A minibinder against the biotin carboxyl carrier protein of bacterial acetyl-CoA carboxylase

The surface that this binder covers on the biotin carboxyl carrier protein of acetyl-CoA carboxylase has two parts. Near the target's amino terminus, a helix and a strand offer nonpolar side chains and an open backbone edge. Toward the carboxyl terminus, strands and loops present a methionine-centred patch bordered by glutamates. The 86-residue binder meets these surfaces with three helices and two strands.

Target sequence: MNEKYIQKLIRIVEESDIESLEVSSWGRKIRIIRRGSDTSDGHESEPVVMHHVTPSPVTVPPPTPAQTPPENAPNANPEVEDIGNLVPLKAPMVGTFYVAPAPDADPYVTPNQKIHVGQVVCIVEAMKLMNEIESEVNGRIAKILVQNAEPVEFGQTMFLIEPD

Starting binder: GPSIYIPERDLERMAREFARVLGRLIRLFEEVGMDPRAVRRLRRFLNRVRNNPHMREFKMMHIQENDGEAGVQAGNIVVRIRLRIQ

Predicted structure:
Amino acid sequence: MNEKYIQKLIRIVEESDIESLEVSSWGRKIRIIRRGSDTSDGHESEPVVMHHVTPSPVTVPPPTPAQTPPENAPNANPEVEDIGNLVPLKAPMVGTFYVAPAPDADPYVTPNQKIHVGQVVCIVEAMKLMNEIESEVNGRIAKILVQNAEPVEFGQTMFLIEPD
Amino acid sequence: GPSIYIPERDLERMAREFARVLGRLIRLFEEVGMDPRAVRRLRRFLNRVRNNPHMREFKMMHIQENDGEAGVQAGNIVVRIRLRIQ
Repeated sequence: MNEKYIQKLIRIVEESDIESLEVSSWGRKIRIIRRGSDTSDGHESEPVVMHHVTPSPVTVPPPTPAQTPPENAPNANPEVEDIGNLVPLKAPMVGTFYVAPAPDADPYVTPNQKIHVGQVVCIVEAMKLMNEIESEVNGRIAKILVQNAEPVEFGQTMFLIEPD
Repeated sequence: GPSIYIPERDLERMAREFARVLGRLIRLFEEVGMDPRAVRRLRRFLNRVRNNPHMREFKMMHIQENDGEAGVQAGNIVVRIRLRIQ
């Protein structure tokens, strides 16, 4: 059942210029680390794990966007925004919000833009992972609540969408 | 902290290798019938990395900031690759 799949993953690693590959889906994770065919990874492996987190996520530099919070937290609460029909699109993870892949690129979406299910509206990027966020509804961007390159927290509303 | 500096030429090679491996993975995911919506998102992402200079540059910076590691998440599928640093 998965044996053939795993063998194909191993072949991909062996035929590629990579040290390791990890694939997870539905909670099942497979990680393949290149054998030390020339012991290149046998260096001690000092475990890459070293990096084990000491820094990162904690993201010491919690770029705390003091301003932004007031707008999204307290009063942006539903009652004031007439959000009875608006659908919030929330961050699926802690990370940094990007409205475009580069400063001089067109934004994925702008206010008042019509959007469709599956349309990418932003990237949330955290250590080692990019997550292109897609709309789950057809509708129109009513409001974008986060600024480019600012941090977001899990569950933080990033967009308000007026559904069709 | 002082991450490993990776010269631009190496970042370009690593980003190309990331894209190549992801392409092979996507074909395998299609063959084994993984969630088709997630696989389509990965395919669209891969196309942007390959064909949009801004996304390619973004991926190179992502690799640099993570010392040769790069990942992507699309729905329930997460792929993480540690690229060989030269």

All structures and all effects of substitutions described here are computed predictions, not measurements. Each trial alters the reference, the best binder so far, which at first is the starting design.

Trial 1 changes arginine 20 to histidine in the binder's first helix, where the arginine hydrogen-bonds to target Ser16 and the backbone of Glu15. The resulting binder is predicted to hold the target about as tightly as the reference. His20 only grazes Ser16, which suggests that those hydrogen bonds contribute little. Arg20 stays.

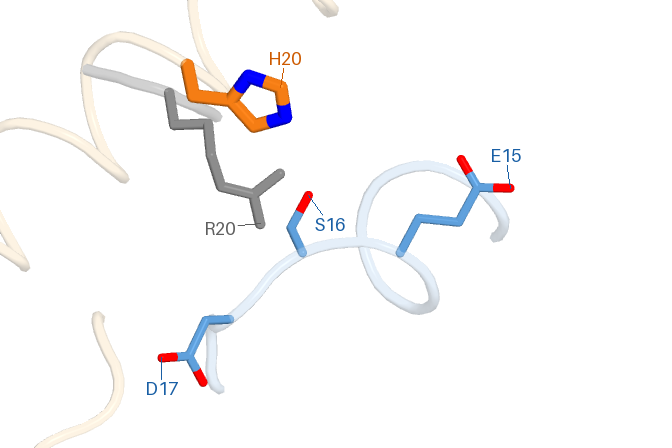
Arginine 20 (gray) to histidine (orange), with target Glu15, Ser16 and Asp17 in blue. These views use one predicted model apiece and draw its polar contacts as dashes; the discussion ignores those that don't recur across predictions.

Trial 2 changes arginine 41 to glutamine in the second helix. The arginine forms a salt bridge with target Glu134 and hydrogen-bonds to Asn131 and the backbone of Glu132. The prediction for binding is essentially no change. Glutamine keeps the backbone bond and still lies against Glu134, so the charge appears dispensable. The reference stands.

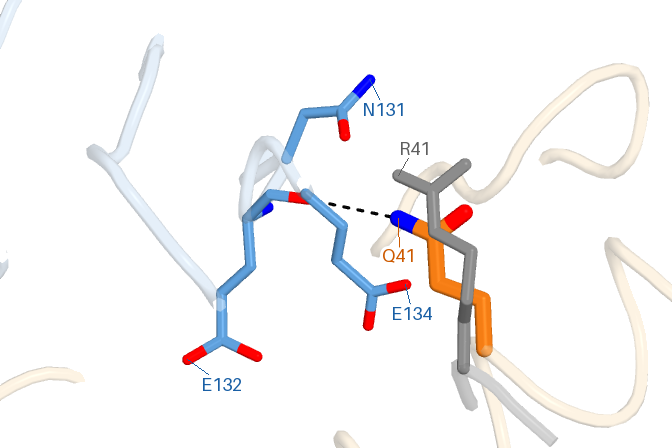
Arginine 41 to glutamine, with target Asn131, Glu132 and Glu134.

Trial 3 changes aspartate 35 to valine, at a loop position that just brushes target Trp26. If valine is introduced, binding is expected to stay about the same. It rests against the tryptophan, a reasonable nonpolar pairing that brings no evident benefit, and Asp35 is retained.

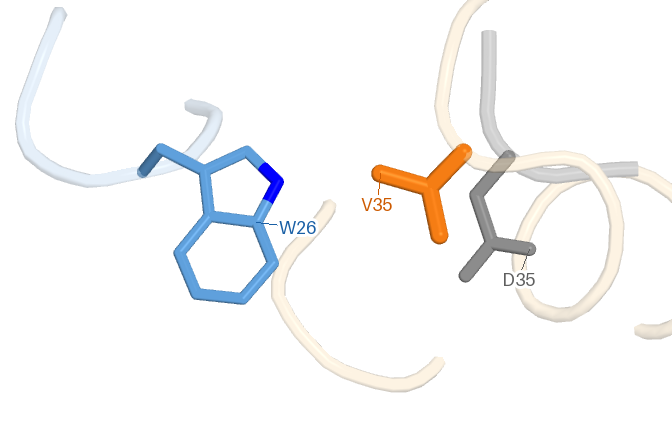
Aspartate 35 to valine, beside target Trp26.

Trial 4 combines methionine 61 to arginine, in the third helix, with arginine 84 to histidine, near the binder's end. Met61 has no steady partner on the target, while Arg84 forms a salt bridge with target Asp17. With both substitutions made, the reference is predicted to be outperformed. Arg61 gains a salt bridge to target Glu125, His84 stays against Asp17 without one, and binder His54 now touches target Asp104. The new charge pair is a plausible cause, but neither substitution is tested alone. Both enter the reference.

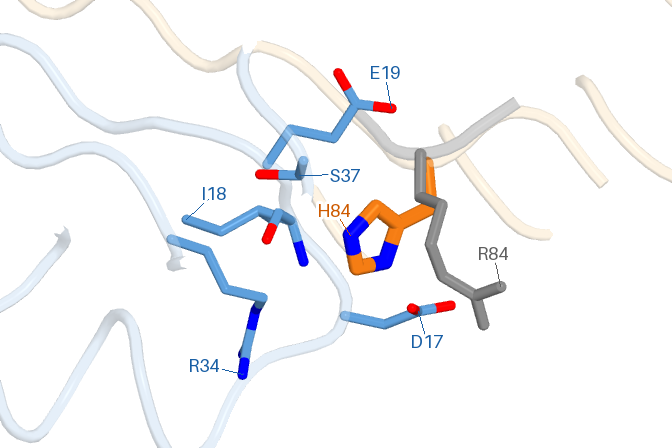
Arginine 84 to histidine, with target residues including Asp17, Ile18 and Glu19.

Trial 5 changes methionine 34 to histidine, in a loop where the methionine lightly touches target Tyr5 and Ser25. Given this substitution, the expected binding is about unaltered. His34 hydrogen-bonds to Ser25, while binder Asn76 loses its bonds to target Ser25 and Trp26, so gain and loss may cancel. Met34 stays.

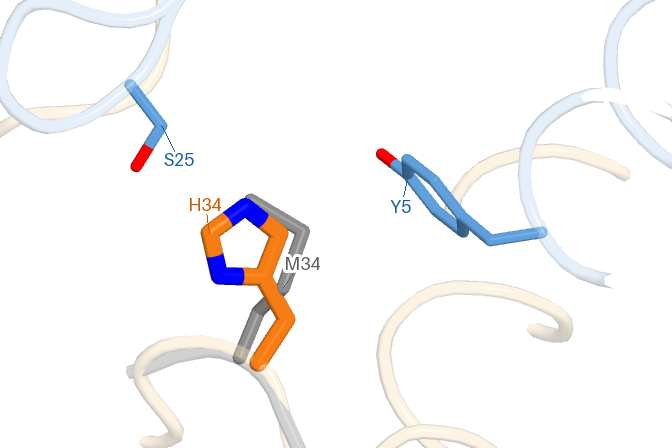
Methionine 34 to histidine, with target Tyr5 and Ser25.

Trial 6 changes arginine 80 to tyrosine in the second strand. The arginine pairs with target Glu22 through both backbone and charge, lies against Leu129 and hydrogen-bonds to the backbone of Met127. The result is a tighter predicted binder than the reference. Tyrosine gives up the salt bridge and the Met127 bond, but keeps the backbone pairing and packs against Glu22, Lys128 and Leu129. Its ring may suit the hydrocarbon portions of these side chains, though new packing by binder Met34 and Arg48 could also contribute. Tyr80 is carried forward.

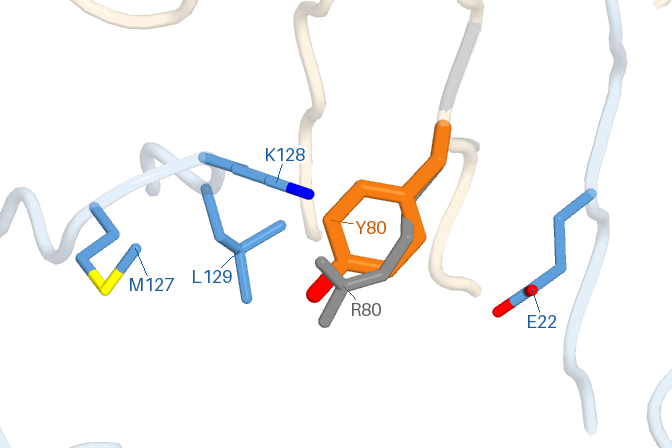
Arginine 80 to tyrosine, with target Glu22, Met127, Lys128 and Leu129.

Trial 7 changes leucine 28 to valine in the first helix, where leucine contacts Tyr5, Lys8 and Leu9 of the target's helix. The computed verdict on binding is no real change. The shorter valine misses Leu9 but reaches the other two, which apparently suffices. Leu28 remains.

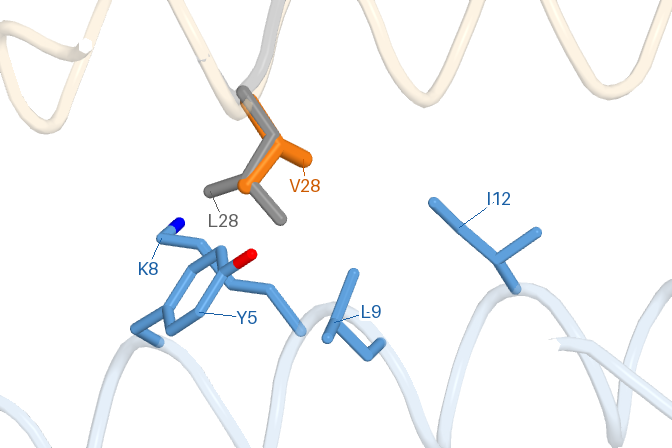
Leucine 28 to valine, with target Tyr5, Lys8, Leu9 and Ile12.

Trial 8 pairs arginine 41 to glutamine with asparagine 76 to proline. Here Arg41 contacts target Asn131, Glu132 and Glu134, and Asn76, in a loop, leans on target Trp26. If both are introduced, modelled binding stays much the same. Gln41 loses the bond to Asn131 and Pro76 preserves the tryptophan contact, so little seems to be disturbed. Neither is kept.

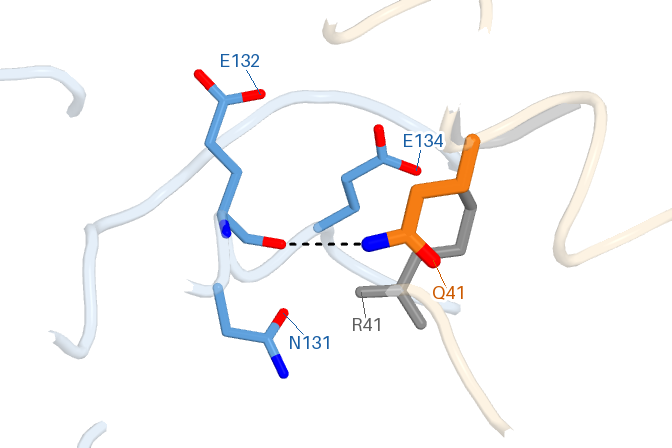
Arginine 41 to glutamine, near target Asn131, Glu132 and Glu134.

Trial 9 changes asparagine 66 to methionine in the third helix. The asparagine hydrogen-bonds to the backbone of target Met127 and touches Lys128. With this substitution made, the reference remains the better predicted binder. Methionine touches both residues but cannot donate the hydrogen bond, and binder Arg61 and His62 lose their polar links to target Glu125. The small amide probably helps hold this helix in position.

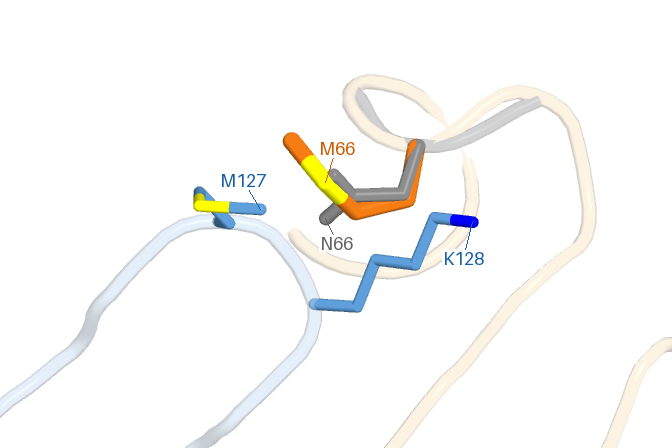
Asparagine 66 to methionine, with target Met127 and Lys128.

Trial 10 changes phenylalanine 45 to asparagine in the second helix, where the ring covers target Met130 and Glu132. Given this exchange, binding is expected to diminish. Asn45 hydrogen-bonds to Glu132 but leaves Met130, and binder Arg41 loses its bond to the Glu132 backbone. A polar contact seems a poor replacement for burial of the methionine, and Phe45 stays.

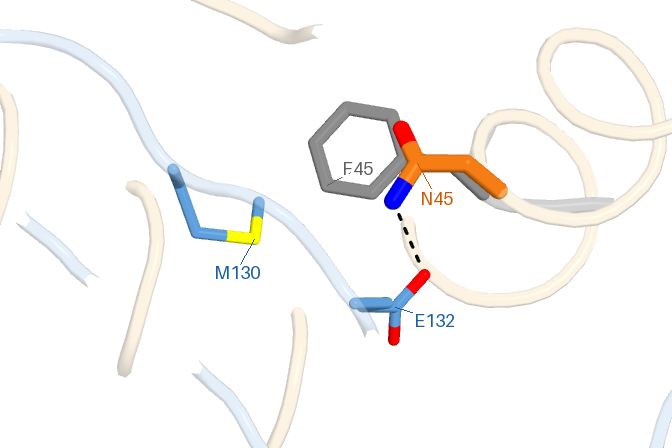
Phenylalanine 45 to asparagine, with target Met130 and Glu132.

Trial 11 changes glutamate 17 to asparagine in the first helix. Binder Glu17 lies against target Asp17 and hydrogen-bonds to its backbone. The variant is predicted to be about as tight a binder as the reference. Asparagine reproduces both contacts, which may explain the tolerance, although binder Arg20 loses its bonds to target Glu15 and Ser16. The reference is unchanged.

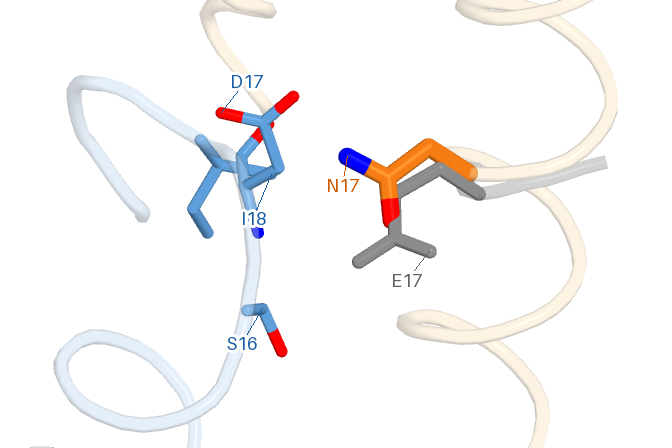
Binder glutamate 17 to asparagine, with target Ser16, Asp17 and Ile18.

Trial 12 changes the same glutamate 17 to aspartate, shortening the side chain that reaches target Asp17. The prediction for binding is again no appreciable change. The backbone bond disappears, two negative charges approach each other, and binder Arg20 loses its bonds as before. This edge of the interface therefore seems to bear little load. Glu17 remains.

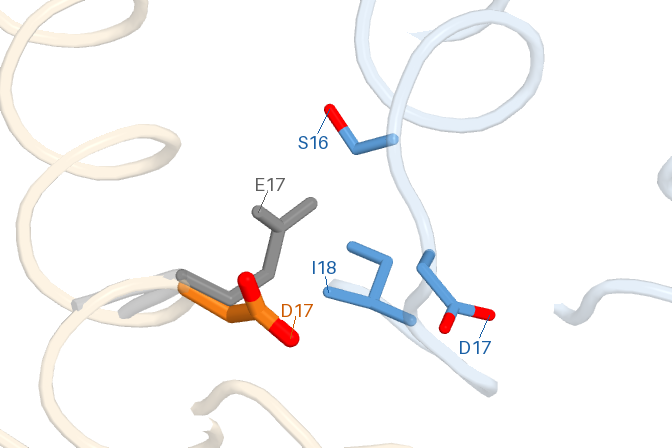
Binder glutamate 17 to aspartate, with target Ser16, Asp17 and Ile18.

Trial 13 changes aspartate 35 to tyrosine, at the loop position that skims target Trp26. If tyrosine is introduced, binding is predicted to weaken. The ring settles against target Ser25. Binder Leu25 exchanges target Ile12 and Leu21 for Val23, binder Ile81 picks up Leu21, and binder Val32 leaves target Tyr5. Since valine is tolerated at position 35, the likelier cause is bulk that shifts the first helix, rather than loss of charge. Asp35 stays.

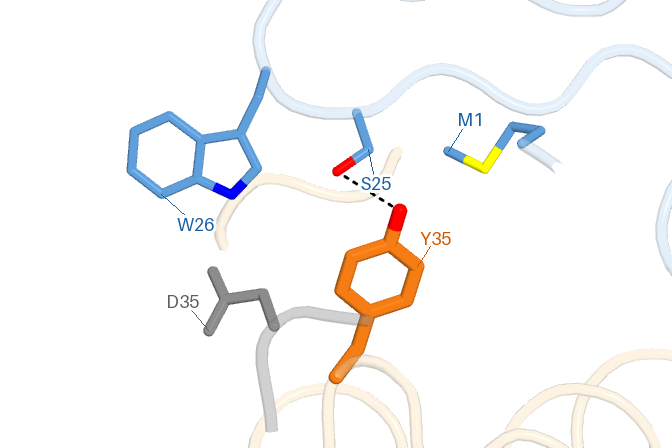
Aspartate 35 to tyrosine, with target Met1, Ser25 and Trp26.

Trial 14 changes lysine 59 to valine in the third helix, where the lysine makes only glancing contact with target Met130. With valine in place, the reference is surpassed in predicted binding. Val59 packs against Met130, as binder His62 now does, while several outlying contacts rearrange. A compact nonpolar side chain probably suits the methionine better than a flexible, charged one. Val59 joins the reference.

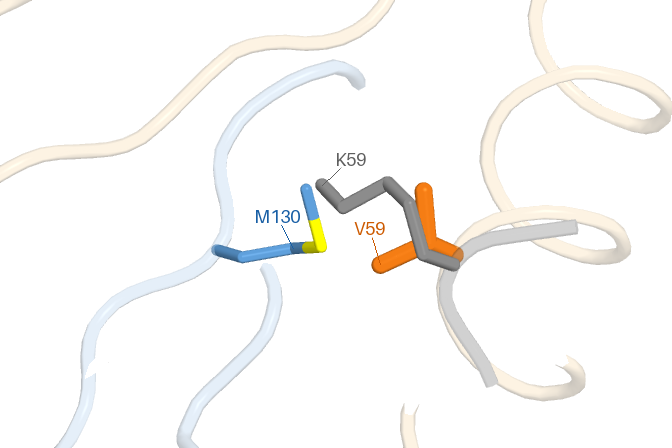
Lysine 59 to valine, beside target Met130.

Trial 15 combines arginine 41 to glutamine with tyrosine 80 to arginine. In this reference Arg41 forms a salt bridge with target Glu134, and Tyr80 lies across target Glu22, Lys128 and Leu129. Given the pair, expected binding is roughly unaltered. Gln41 bonds to the backbone of target Glu132, and Arg80 recovers its links to target Glu22 and Met127. The contacts do not explain why undoing an earlier gain costs nothing evident, and tyrosine's advantage may depend on its context. Arg41 and Tyr80 are retained.

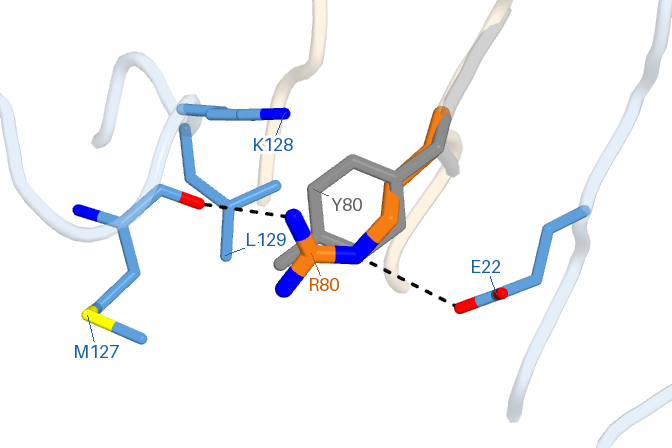
Tyrosine 80 to arginine, with target Glu22, Met127, Lys128 and Leu129.

Trial 16 changes phenylalanine 58 to arginine in the third helix, where the ring nestles among target Tyr98, Pro101, Ile123 and Met130. The resulting binder is predicted to be looser than the reference. Arginine forms a salt bridge with target Glu125 and bonds to the backbones of Ala100 and Pro101, but it leaves Tyr98 and Met130, and binder Met55 loses target Ile123. The added polar contacts apparently cannot repay the lost nonpolar packing, so Phe58 stays.

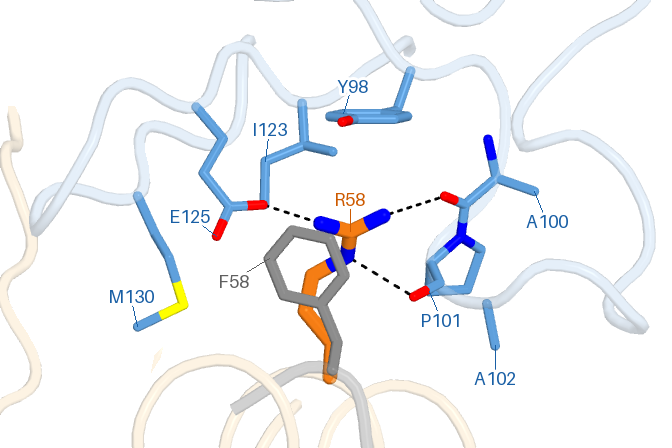
Phenylalanine 58 to arginine, with target residues including Tyr98, Pro101, Ile123, Glu125 and Met130.

The best design of the series is that of trial 14, carrying Val59, Arg61, Tyr80 and His84. It ranks far above the start in predicted binding, and its interface is modelled with confidence.

Final binder: GPSIYIPERDLERMAREFARVLGRLIRLFEEVGMDPRAVRRLRRFLNRVRNNPHMREFVMRHIQENDGEAGVQAGNIVVYIRLHIQ

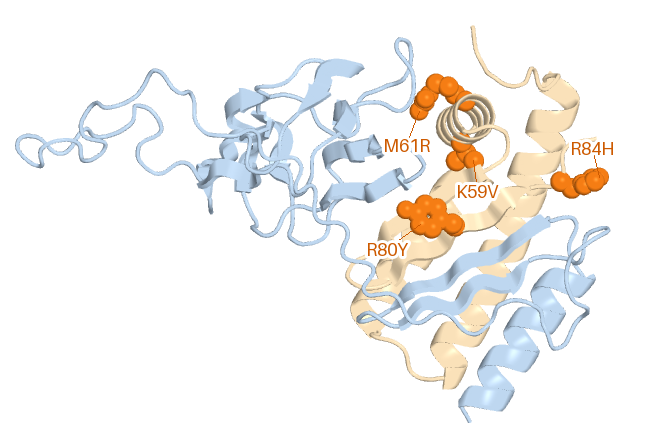
The whole final complex, with the target pale blue, the binder pale orange and the side chains that differ from the start as orange spheres.

The predictions favor a binder that surrounds target Met130 with nonpolar side chains, aromatic at binder positions 45 and 58 and compact at 59. Beside that patch they favor a hydrogen-bond donor such as Asn66, and Arg61 facing target Glu125, although Arg61 is assessed only together with His84. Tyrosine at 80 is preferred with less certainty. The modelled interface also rests on backbone pairing by both binder strands, and on binder Leu25, Leu28, Phe29 and Val32 against the target's amino-terminal helix and strand. Binder positions 17, 20, 28, 34, 41 and 76 tolerate the replacements tried. The predictions disfavor polar or charged replacements for the phenylalanines at 45 and 58, methionine at 66 and a bulky ring at 35, even where these make new contacts.